Client: The target is tryptophanase from Mycobacterium, possibly a single domain: MDTWAEADLAWKLVDVTSPSLSAAESAQLYAVLGAGDSYRAITTVLRALVQHAVPLPADLKAELTDCLSAYQHSVAAPHLDQLLRAVPPV

The starting antibody Fv, with each chain numbered sequentially, is: VH: EVTLKESGPALVKPTQTLTLTCTFSGFSLKTERSVGGWIRQPPGKALEWLANILNNDNKLYNPSLKNRLTISKDTSKNQVVLTMTNMDPVDTATYYCARFDYENWDVWGQGTMVTVSS VL: DIQMTQSPSSLSASVGDRVTITCLASEDTLDFLAWYQQKPGKAPKLLIYAAFILQSGVPSRFSGSGSGTDYTLTISSLQPEDFATYYCQQELLDSSTFGGGTKVEIK

Predicted starting complex, target first:
């Protein structure tokens, strides 16, 4: 997934997640976004979605799955896959 | 509040199989989406992760120990069970069960000391 | 497999001192990193998760910083109850690796 598509996905996920974030979680997320690190923003939101049991629409979950598949070589990939499986459906 | 309690033998002979049970109170393994796991600590040494059992019944093991470990859960008894085969004196440690909420190990049992000796 | 290298292995400090403990990961942890406090004969207690976020009930003198492979736990003003061993841990479900620990002792 190119960096523009990652940034777009990151902001879509922020829209879904932001009502559920604590002040500390929001500060972390916006610091990562401000640094332009869209992938780390996406993984930060995924963590929060699971932590807070925030449901994700099927089309966004599919986009997220596609995004994470591009990083399947990462040492974190098995962990991120387990988090993705734990995100509740709408 | 949520509490975890380990139970099992305090003494095991070399080559025997250890079975430890973690009982959850104030938290339902059937309805909650947290993860159960086991961590050990040899006397005076660092913590070592052993195994997790996930909400969806996926089991994850420390690669260096995976052929000796089996983790399972019994949601009717609200328990997570660890079995470790072929015990050796180097496996002498305090064994903790803990809850992982998909982000951190937020609740720990008090631990149970297991001594492996002839 | 991620290795977690913690330093120092021990340190001596006085009440009121600023204490810094470092944790180096062999690979990028994506901020999936926690800090634990353990007192003798007790289970570990979670202090910080997601590298930076204080667990509920943890005093604000504790803070986490860093990114990628380098992470730091800071105690801004050491209190008598803070003399303990501290562990970092990468929070990956399939390779939850702990650092070797840092024992913080009374000077």
């Amino acid at each position: 997934m190119d960096t523009w598509a990652e940034a777009d996905l990151a902001w879509k996920l922020v829209d879904v997640t932001s009502p559920s974030l604590s002040a500390a979680e929001s500060a972390q997320l916006y610091a990562v976004l401000g640094a332009g690190d869209s992938y780390r923003a996406i993984t930060t939101v995924l963590r929060a979605l699971v932590q807070h049991a925030v449901p994700l629409p099927a089309d966004l979950k599919a986009e997220l799955t596609d995004c994470l598949s591009a990083y399947q070589h990462s040492v974190a990939a098995p962990h991120l896959d387990q988090l993705l499986r734990a995100v509740p459906p709408v | 509040e949520v509490t975890l309690k380990e139970s099992g033998p305090a003494l095991v002979k070399p080559t025997q199989t250890l079975t430890l049970t973690c009982t959850f109170s104030g938290f339902s393994l059937k309805t909650e989406r947290s993860v159960g796991g086991w961590i050990r600590q040899p006397p005076g040494k660092a913590l070592e992760w052993l195994a997790n059992i996930l909400n969806n019944d996926n089991k994850l093991y420390n690669p260096s120990l995976k052929n000796r470990l089996t983790i399972s859960k019994d949601t009717s008894k609200n328990q997570v069970v660890l079995t470790m085969t072929n015990m050796d004196p180097v496996d002498t440690a305090t064994y903790y069960c803990a809850r992982f909420d998909y982000e951190n190990w937020d609740v720990w049992g008090q631990g149970t000391m297991v001594t492996v000796s002839s | 497999d991620i290795q977690m290298t913690q330093s120092p292995s021990s340190l001596s400090a006085s009440v009121g001192d600023r204490v810094t403990i470092t944790c180096l990961a062999s690979e990028d942890t994506l901020d999936f990193l926690a800090w634990y406090q353990q007192k003798p004969g007790k289970a570990p207690k979670l202090l910080i998760y997601a590298a930076f976020i204080l667990q509920s009930g943890v005093p604000s003198r504790f803070s986490g910083s860093g990114s990628g492979t380098d992470y730091t736990l800071t105690i801004s003003s050491l209190q008598p109850e803070d003399f303990a061993t501290y562990y970092c841990q990468q929070e990956l479900l399939d390779s939850s690796t702990f650092g070797g620990g840092t024992k913080v002792e009374i000077k």

Consultant: All structures and binding outcomes discussed here are computed predictions, not measurements.

Client: VH Y102 rests against target V50, L83 and A86, and VL I53 against target A24 and E25. Does the VH Y102L plus VL I53L variant weaken or strengthen the predicted association?

Consultant: It strengthens the predicted association and becomes the parent sequence. The pose shifts: VH L102 meets target Q82 and hydrogen-bonds through its backbone to H79, while VL L53 meets target Q28 and T44. The leucines may let the binder settle better, but neither can be credited alone.

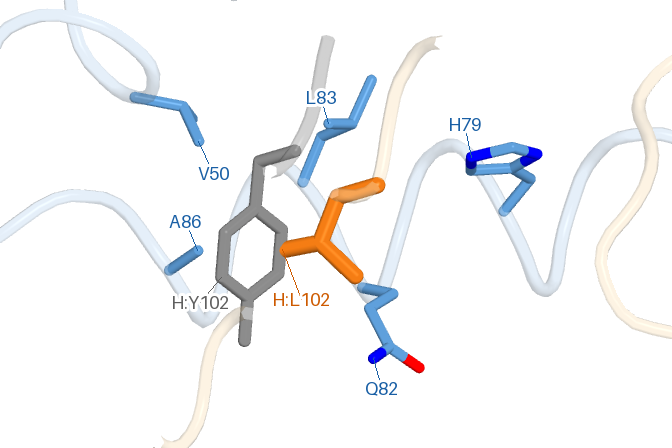
VH Y102L, with the old side chain gray, the new one orange, and target V50, H79, Q82, L83 and A86 blue. The close-ups each come from a single predicted structure, whose polar contacts are dashed; the text follows the consensus of the predictions, so the two can differ.

Client: VH D101 has no stable target contact, and VL E91 makes a backbone hydrogen bond to target H79. Would VH D101Y with VL E91D bind any differently from the parent sequence?

Consultant: Yes, far more weakly, by prediction. VH Y101 finds no lasting partner, VL D91 only grazes target H79, and the shifted pose loses the VH L102 hydrogen bond. Either mutation could be responsible.

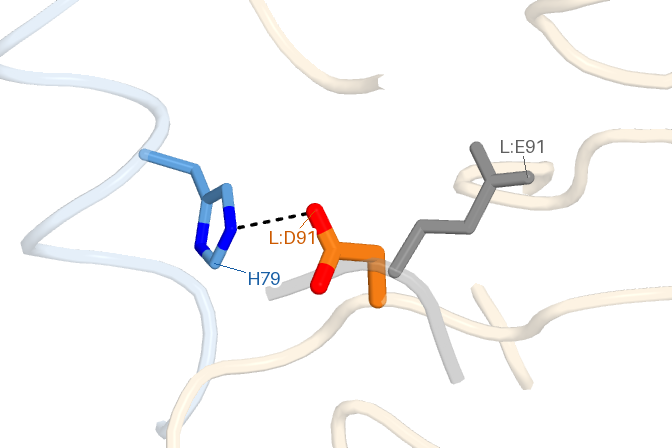
VL E91D beside target H79.

Client: VH R33 touches target V50, while VL F32 nestles among target R47, A76, H79, L80 and L83. Would VH R33Q with VL F32W be expected to bind less well?

Consultant: Yes, much weaker binding is predicted, and no reliable pose emerges. Tryptophan may be too bulky for that space between helices, though the pairing leaves the cause uncertain.

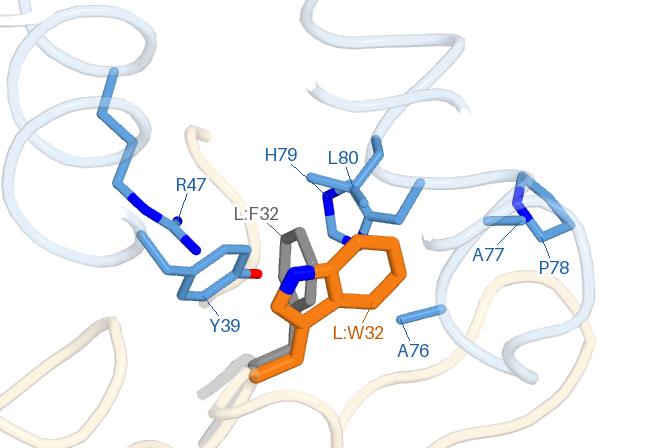
VL F32W laid onto the parent pose, near target residues including R47, A76, H79 and L80.

Client: Does VH D101Y alone, at that position without stable contacts, weaken or strengthen the association?

Consultant: It greatly weakens the modelled association and leaves the binder's placement uncertain. This mutation is therefore harmful without VL E91D, perhaps because the aspartate helps shape CDR-H3.

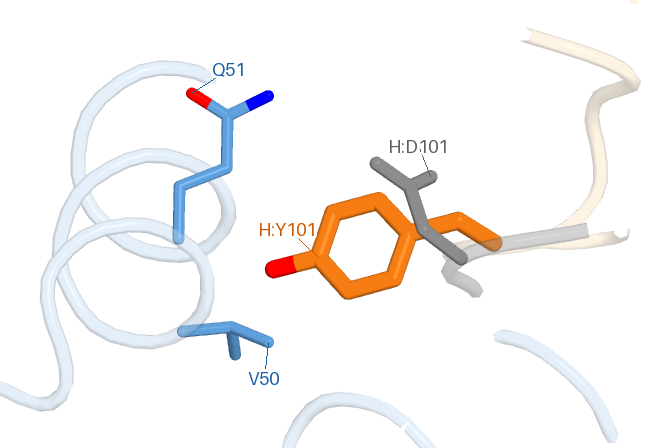
VH D101Y laid onto the parent pose, near target V50 and Q51.

Client: Framework residue VL Y49 just brushes target Q51. Would VL Y49L change binding?

Consultant: Yes, predicted binding is far weaker. The binder adopts a different pose, with VL L49 against target V75 and A76. The slight original contact hardly explains this; the tyrosine ring may support neighboring loops.

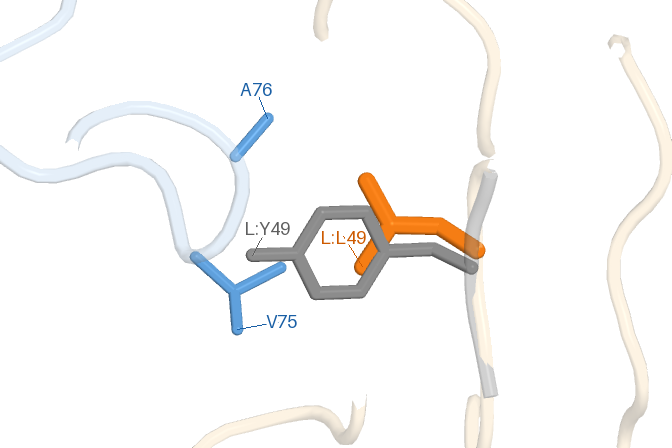
VL Y49L near target V75 and A76, with the old binder laid onto the new pose.

Client: Would weaker binding be expected from VH R33G, which removes the CDR-H1 side chain touching target V50?

Consultant: No, comparable binding is predicted, and the parent sequence stays. The glycine makes no persistent contact, suggesting that the arginine contributes little here.

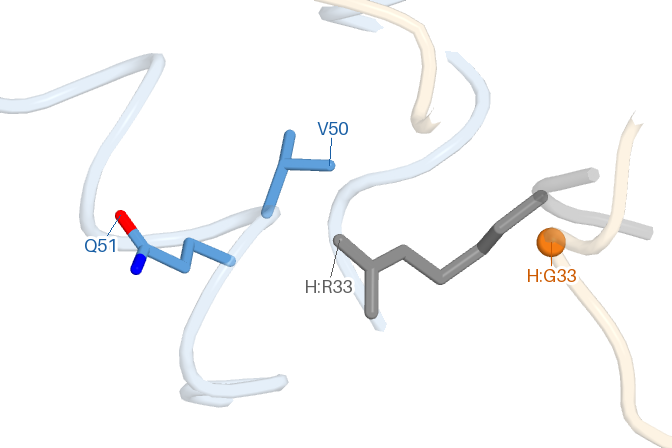
VH R33G near target V50 and Q51.

Client: VH L102 contacts target H79 and Q82, and VL D31 forms a salt bridge with target R40. Does VH L102N with VL D31V weaken or strengthen the association?

Consultant: It sharply weakens the predicted association, with no dependable pose. Valine cannot keep the salt bridge, and asparagine gives up hydrophobic surface; either loss might matter.

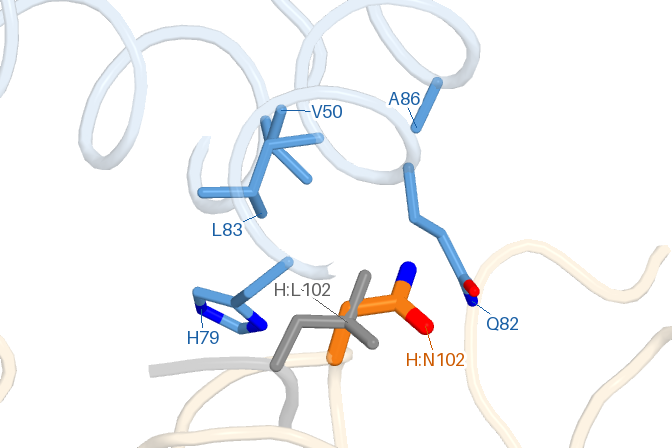
VH L102N near target V50, H79, Q82, L83 and A86.

Client: In CDR-L1, VL L30 lies against target Y39, Y71, S74 and A76, with a backbone hydrogen bond to Y39. Would VL L30D bind any differently?

Consultant: Yes, more strongly in the prediction, so it becomes the parent sequence. VL D30 hydrogen-bonds to target Y39 and still touches A76. Elsewhere, VH E103 gains contact with target V50 and L83, and VH N104 hydrogen-bonds to target Q51. A small hydrogen-bond acceptor seems to suit the spot beside the target tyrosine.

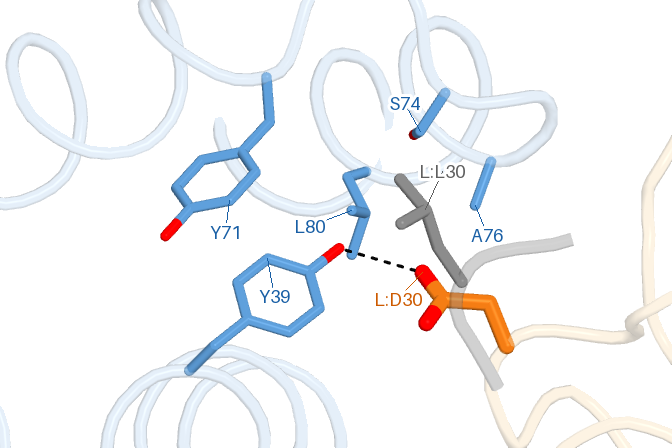
VL L30D among target Y39, Y71, S74, A76 and L80.

Client: VH D101 now skims target V50 and Q51. Would VH D101Y be predicted to bind less well than this parent sequence?

Consultant: Yes, far weaker binding is again expected. The tyrosine skims the same residues, but VH L102 loses its bond to target H79, and VH E103 its packing against target V50 and L83. That fits a disturbed CDR-H3.

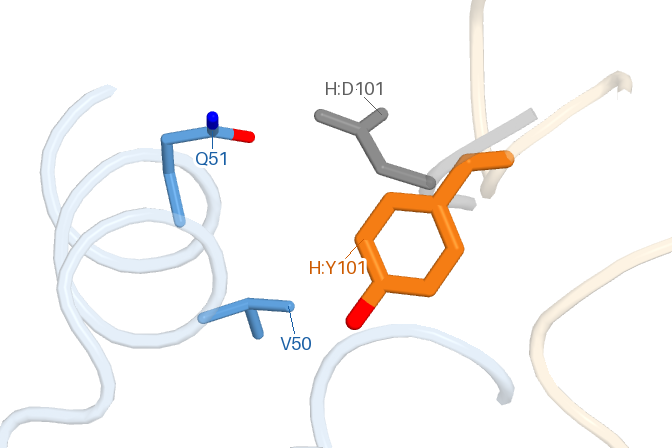
VH D101Y beside target V50 and Q51.

Client: VL F32 still sits among target R47, A76, H79, L80 and L83. VL F52 covers target Q28, V32, R40 and T44, with a backbone hydrogen bond to Q28. Does VL F32H with VL F52Y weaken or strengthen the association?

Consultant: It weakens the computed association severely, and no trustworthy pose remains. Both rings become more polar, which may make them costlier to bury, but their effects cannot be separated.

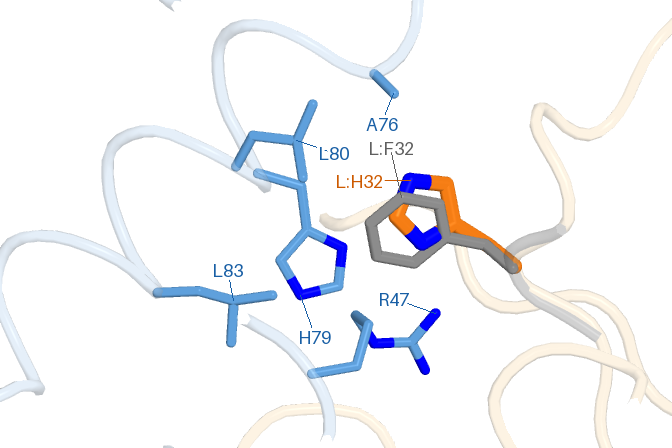
VL F32H laid onto the parent pose, among target R47, A76, H79, L80 and L83.

Client: Would VH D101T, replacing the aspartate that grazes target V50 and Q51, change binding?

Consultant: Yes, it is predicted to bind much more weakly. In a different pose, VH T101 touches target E25 and hydrogen-bonds to Q28. Both small and large replacements fare poorly, so the aspartate's charge or hydrogen bonding probably matters beyond its size.

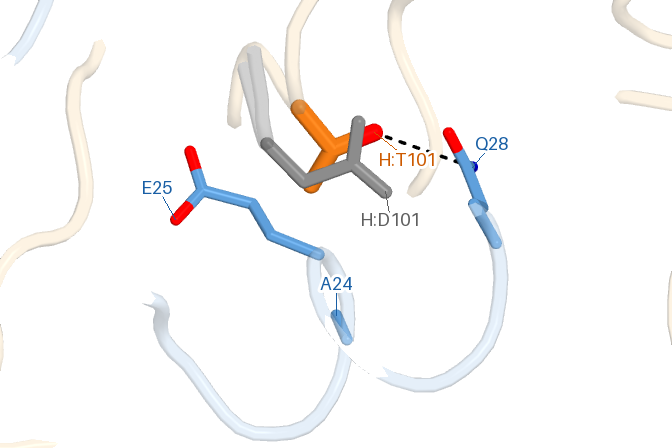
VH D101T near target A24, E25 and Q28, with the old binder laid onto the new pose.

Client: VH L102 bonds through its backbone to target H79, and VL L92 touches target A76. Would VH L102Y with VL L92H be expected to bind less well?

Consultant: Yes, weaker binding is predicted. VH Y102 keeps the bond and reaches target Q82, L83 and A86, but VL H92 merely brushes target H79. VL F32 loses target A76, and VH E103 loses target V50 and L83. These losses may outweigh the added packing, whichever mutation causes them.

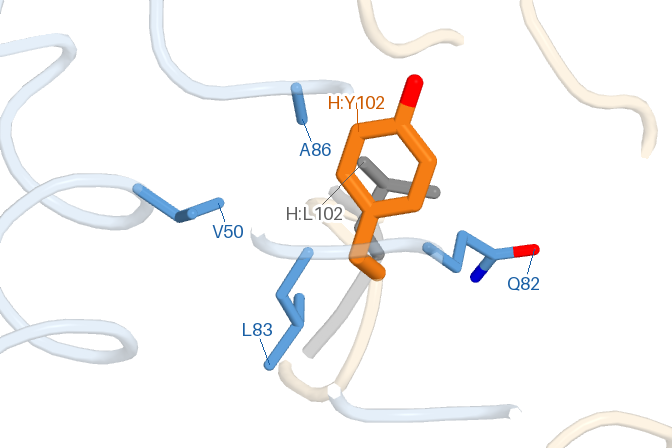
VH L102Y near target V50, Q82, L83 and A86.

Client: VH E103 forms a salt bridge with target R47, touches V50 and L83, and hydrogen-bonds to the Q51 backbone. Does VH E103S weaken or strengthen the association?

Consultant: It strengthens the predicted association and becomes the parent sequence. Serine trades those contacts for a hydrogen bond to target H79, while VL D31 loses a backbone bond to target R47 and VL L53 loses target E25. A short polar side chain may fit more easily, and target R47 has a salt-bridge partner in VL E91.

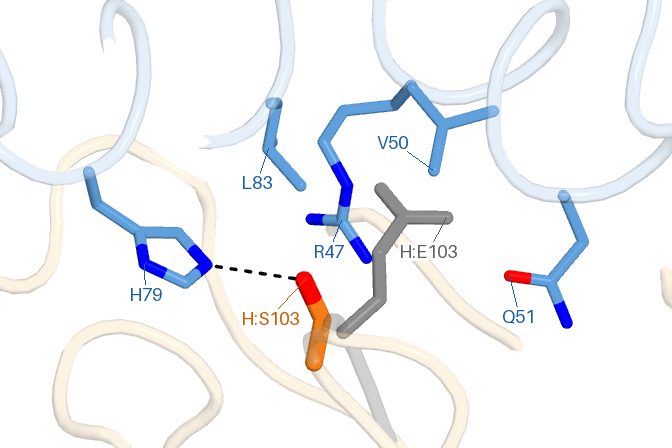
VH E103S among target R47, V50, Q51, H79 and L83.

Client: VH W105 makes no sustained target contact. Would VH W105F bind any differently?

Consultant: No, modelled binding is essentially unchanged, and the parent sequence stays. Phenylalanine also lacks a sustained contact. VH R33 gains target A53 and VL L93 gains target H79, while VL L92 loses target V75. Either aromatic ring appears acceptable.

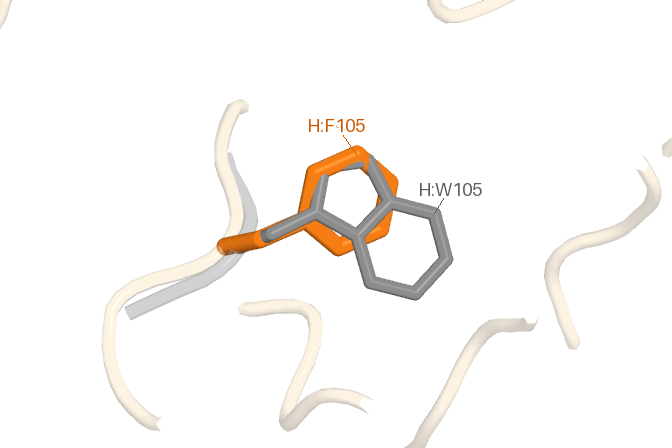
VH W105F, with no target residue close enough to draw.

Client: VH N55, in CDR-H2, also has no regular target partner. Is VH N55W predicted to bind less well?

Consultant: Yes, weaker binding is expected. The tryptophan reaches target Q82 and other contacts form, but VH S103 loses its bond to target H79, VH R33 its bond to target V50, and VH L102 its contact with target L83. The bulky ring may displace a better arrangement.

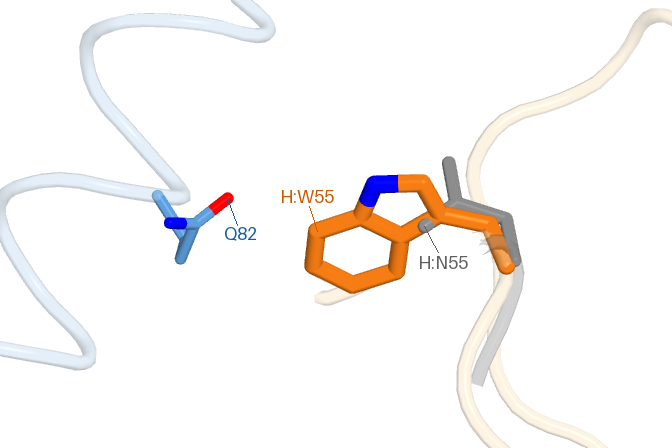
VH N55W near target Q82, with the old binder laid onto the new pose.

Client: Which design is best overall?

Consultant: The one carrying VH Y102L, VH E103S, VL L30D and VL I53L. It has a confidently modelled interface and is predicted to bind far better than the start: VH: EVTLKESGPALVKPTQTLTLTCTFSGFSLKTERSVGGWIRQPPGKALEWLANILNNDNKLYNPSLKNRLTISKDTSKNQVVLTMTNMDPVDTATYYCARFDLSNWDVWGQGTMVTVSS VL: DIQMTQSPSSLSASVGDRVTITCLASEDTDDFLAWYQQKPGKAPKLLIYAAFLLQSGVPSRFSGSGSGTDYTLTISSLQPEDFATYYCQQELLDSSTFGGGTKVEIK

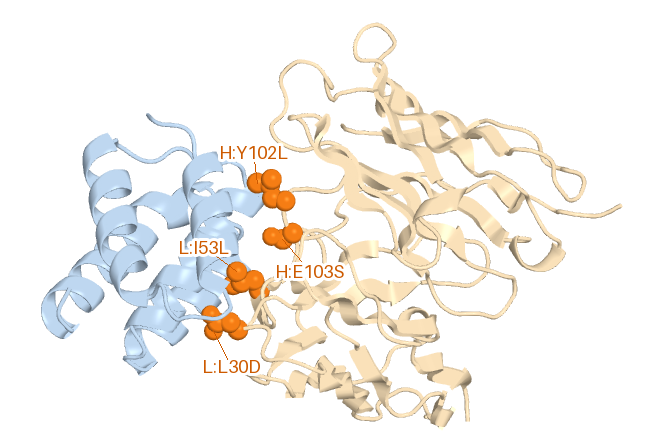
The final complex, with the target pale blue, the binder pale orange, and side chains differing from the start as orange spheres.

Client: What does this target want from a binder?

Consultant: The predictions favor nonpolar packing against its helices: VL F32 among target R47, A76, H79, L80 and L83, VL F52 and L53 over target Q28 and T44, VL L92 on target V75 and A76, and VH L102 on target L83. Mutations at these positions come only in pairs, so their individual weights are uncertain.

They also favor acidic side chains, with VL D30 facing target Y39, VL D31 facing target R40 and VL E91 facing target R47, plus a small polar VH S103 facing target H79. Of these, VL D30 and VH S103 have the support of single mutations.

Finally, they favor keeping VH D101 and VL Y49, whose importance exceeds what light contact would suggest, while VH R33G and VH W105F are tolerated. They argue against tryptophan at VH 55 and, less directly, against larger or more polar rings at VL 32.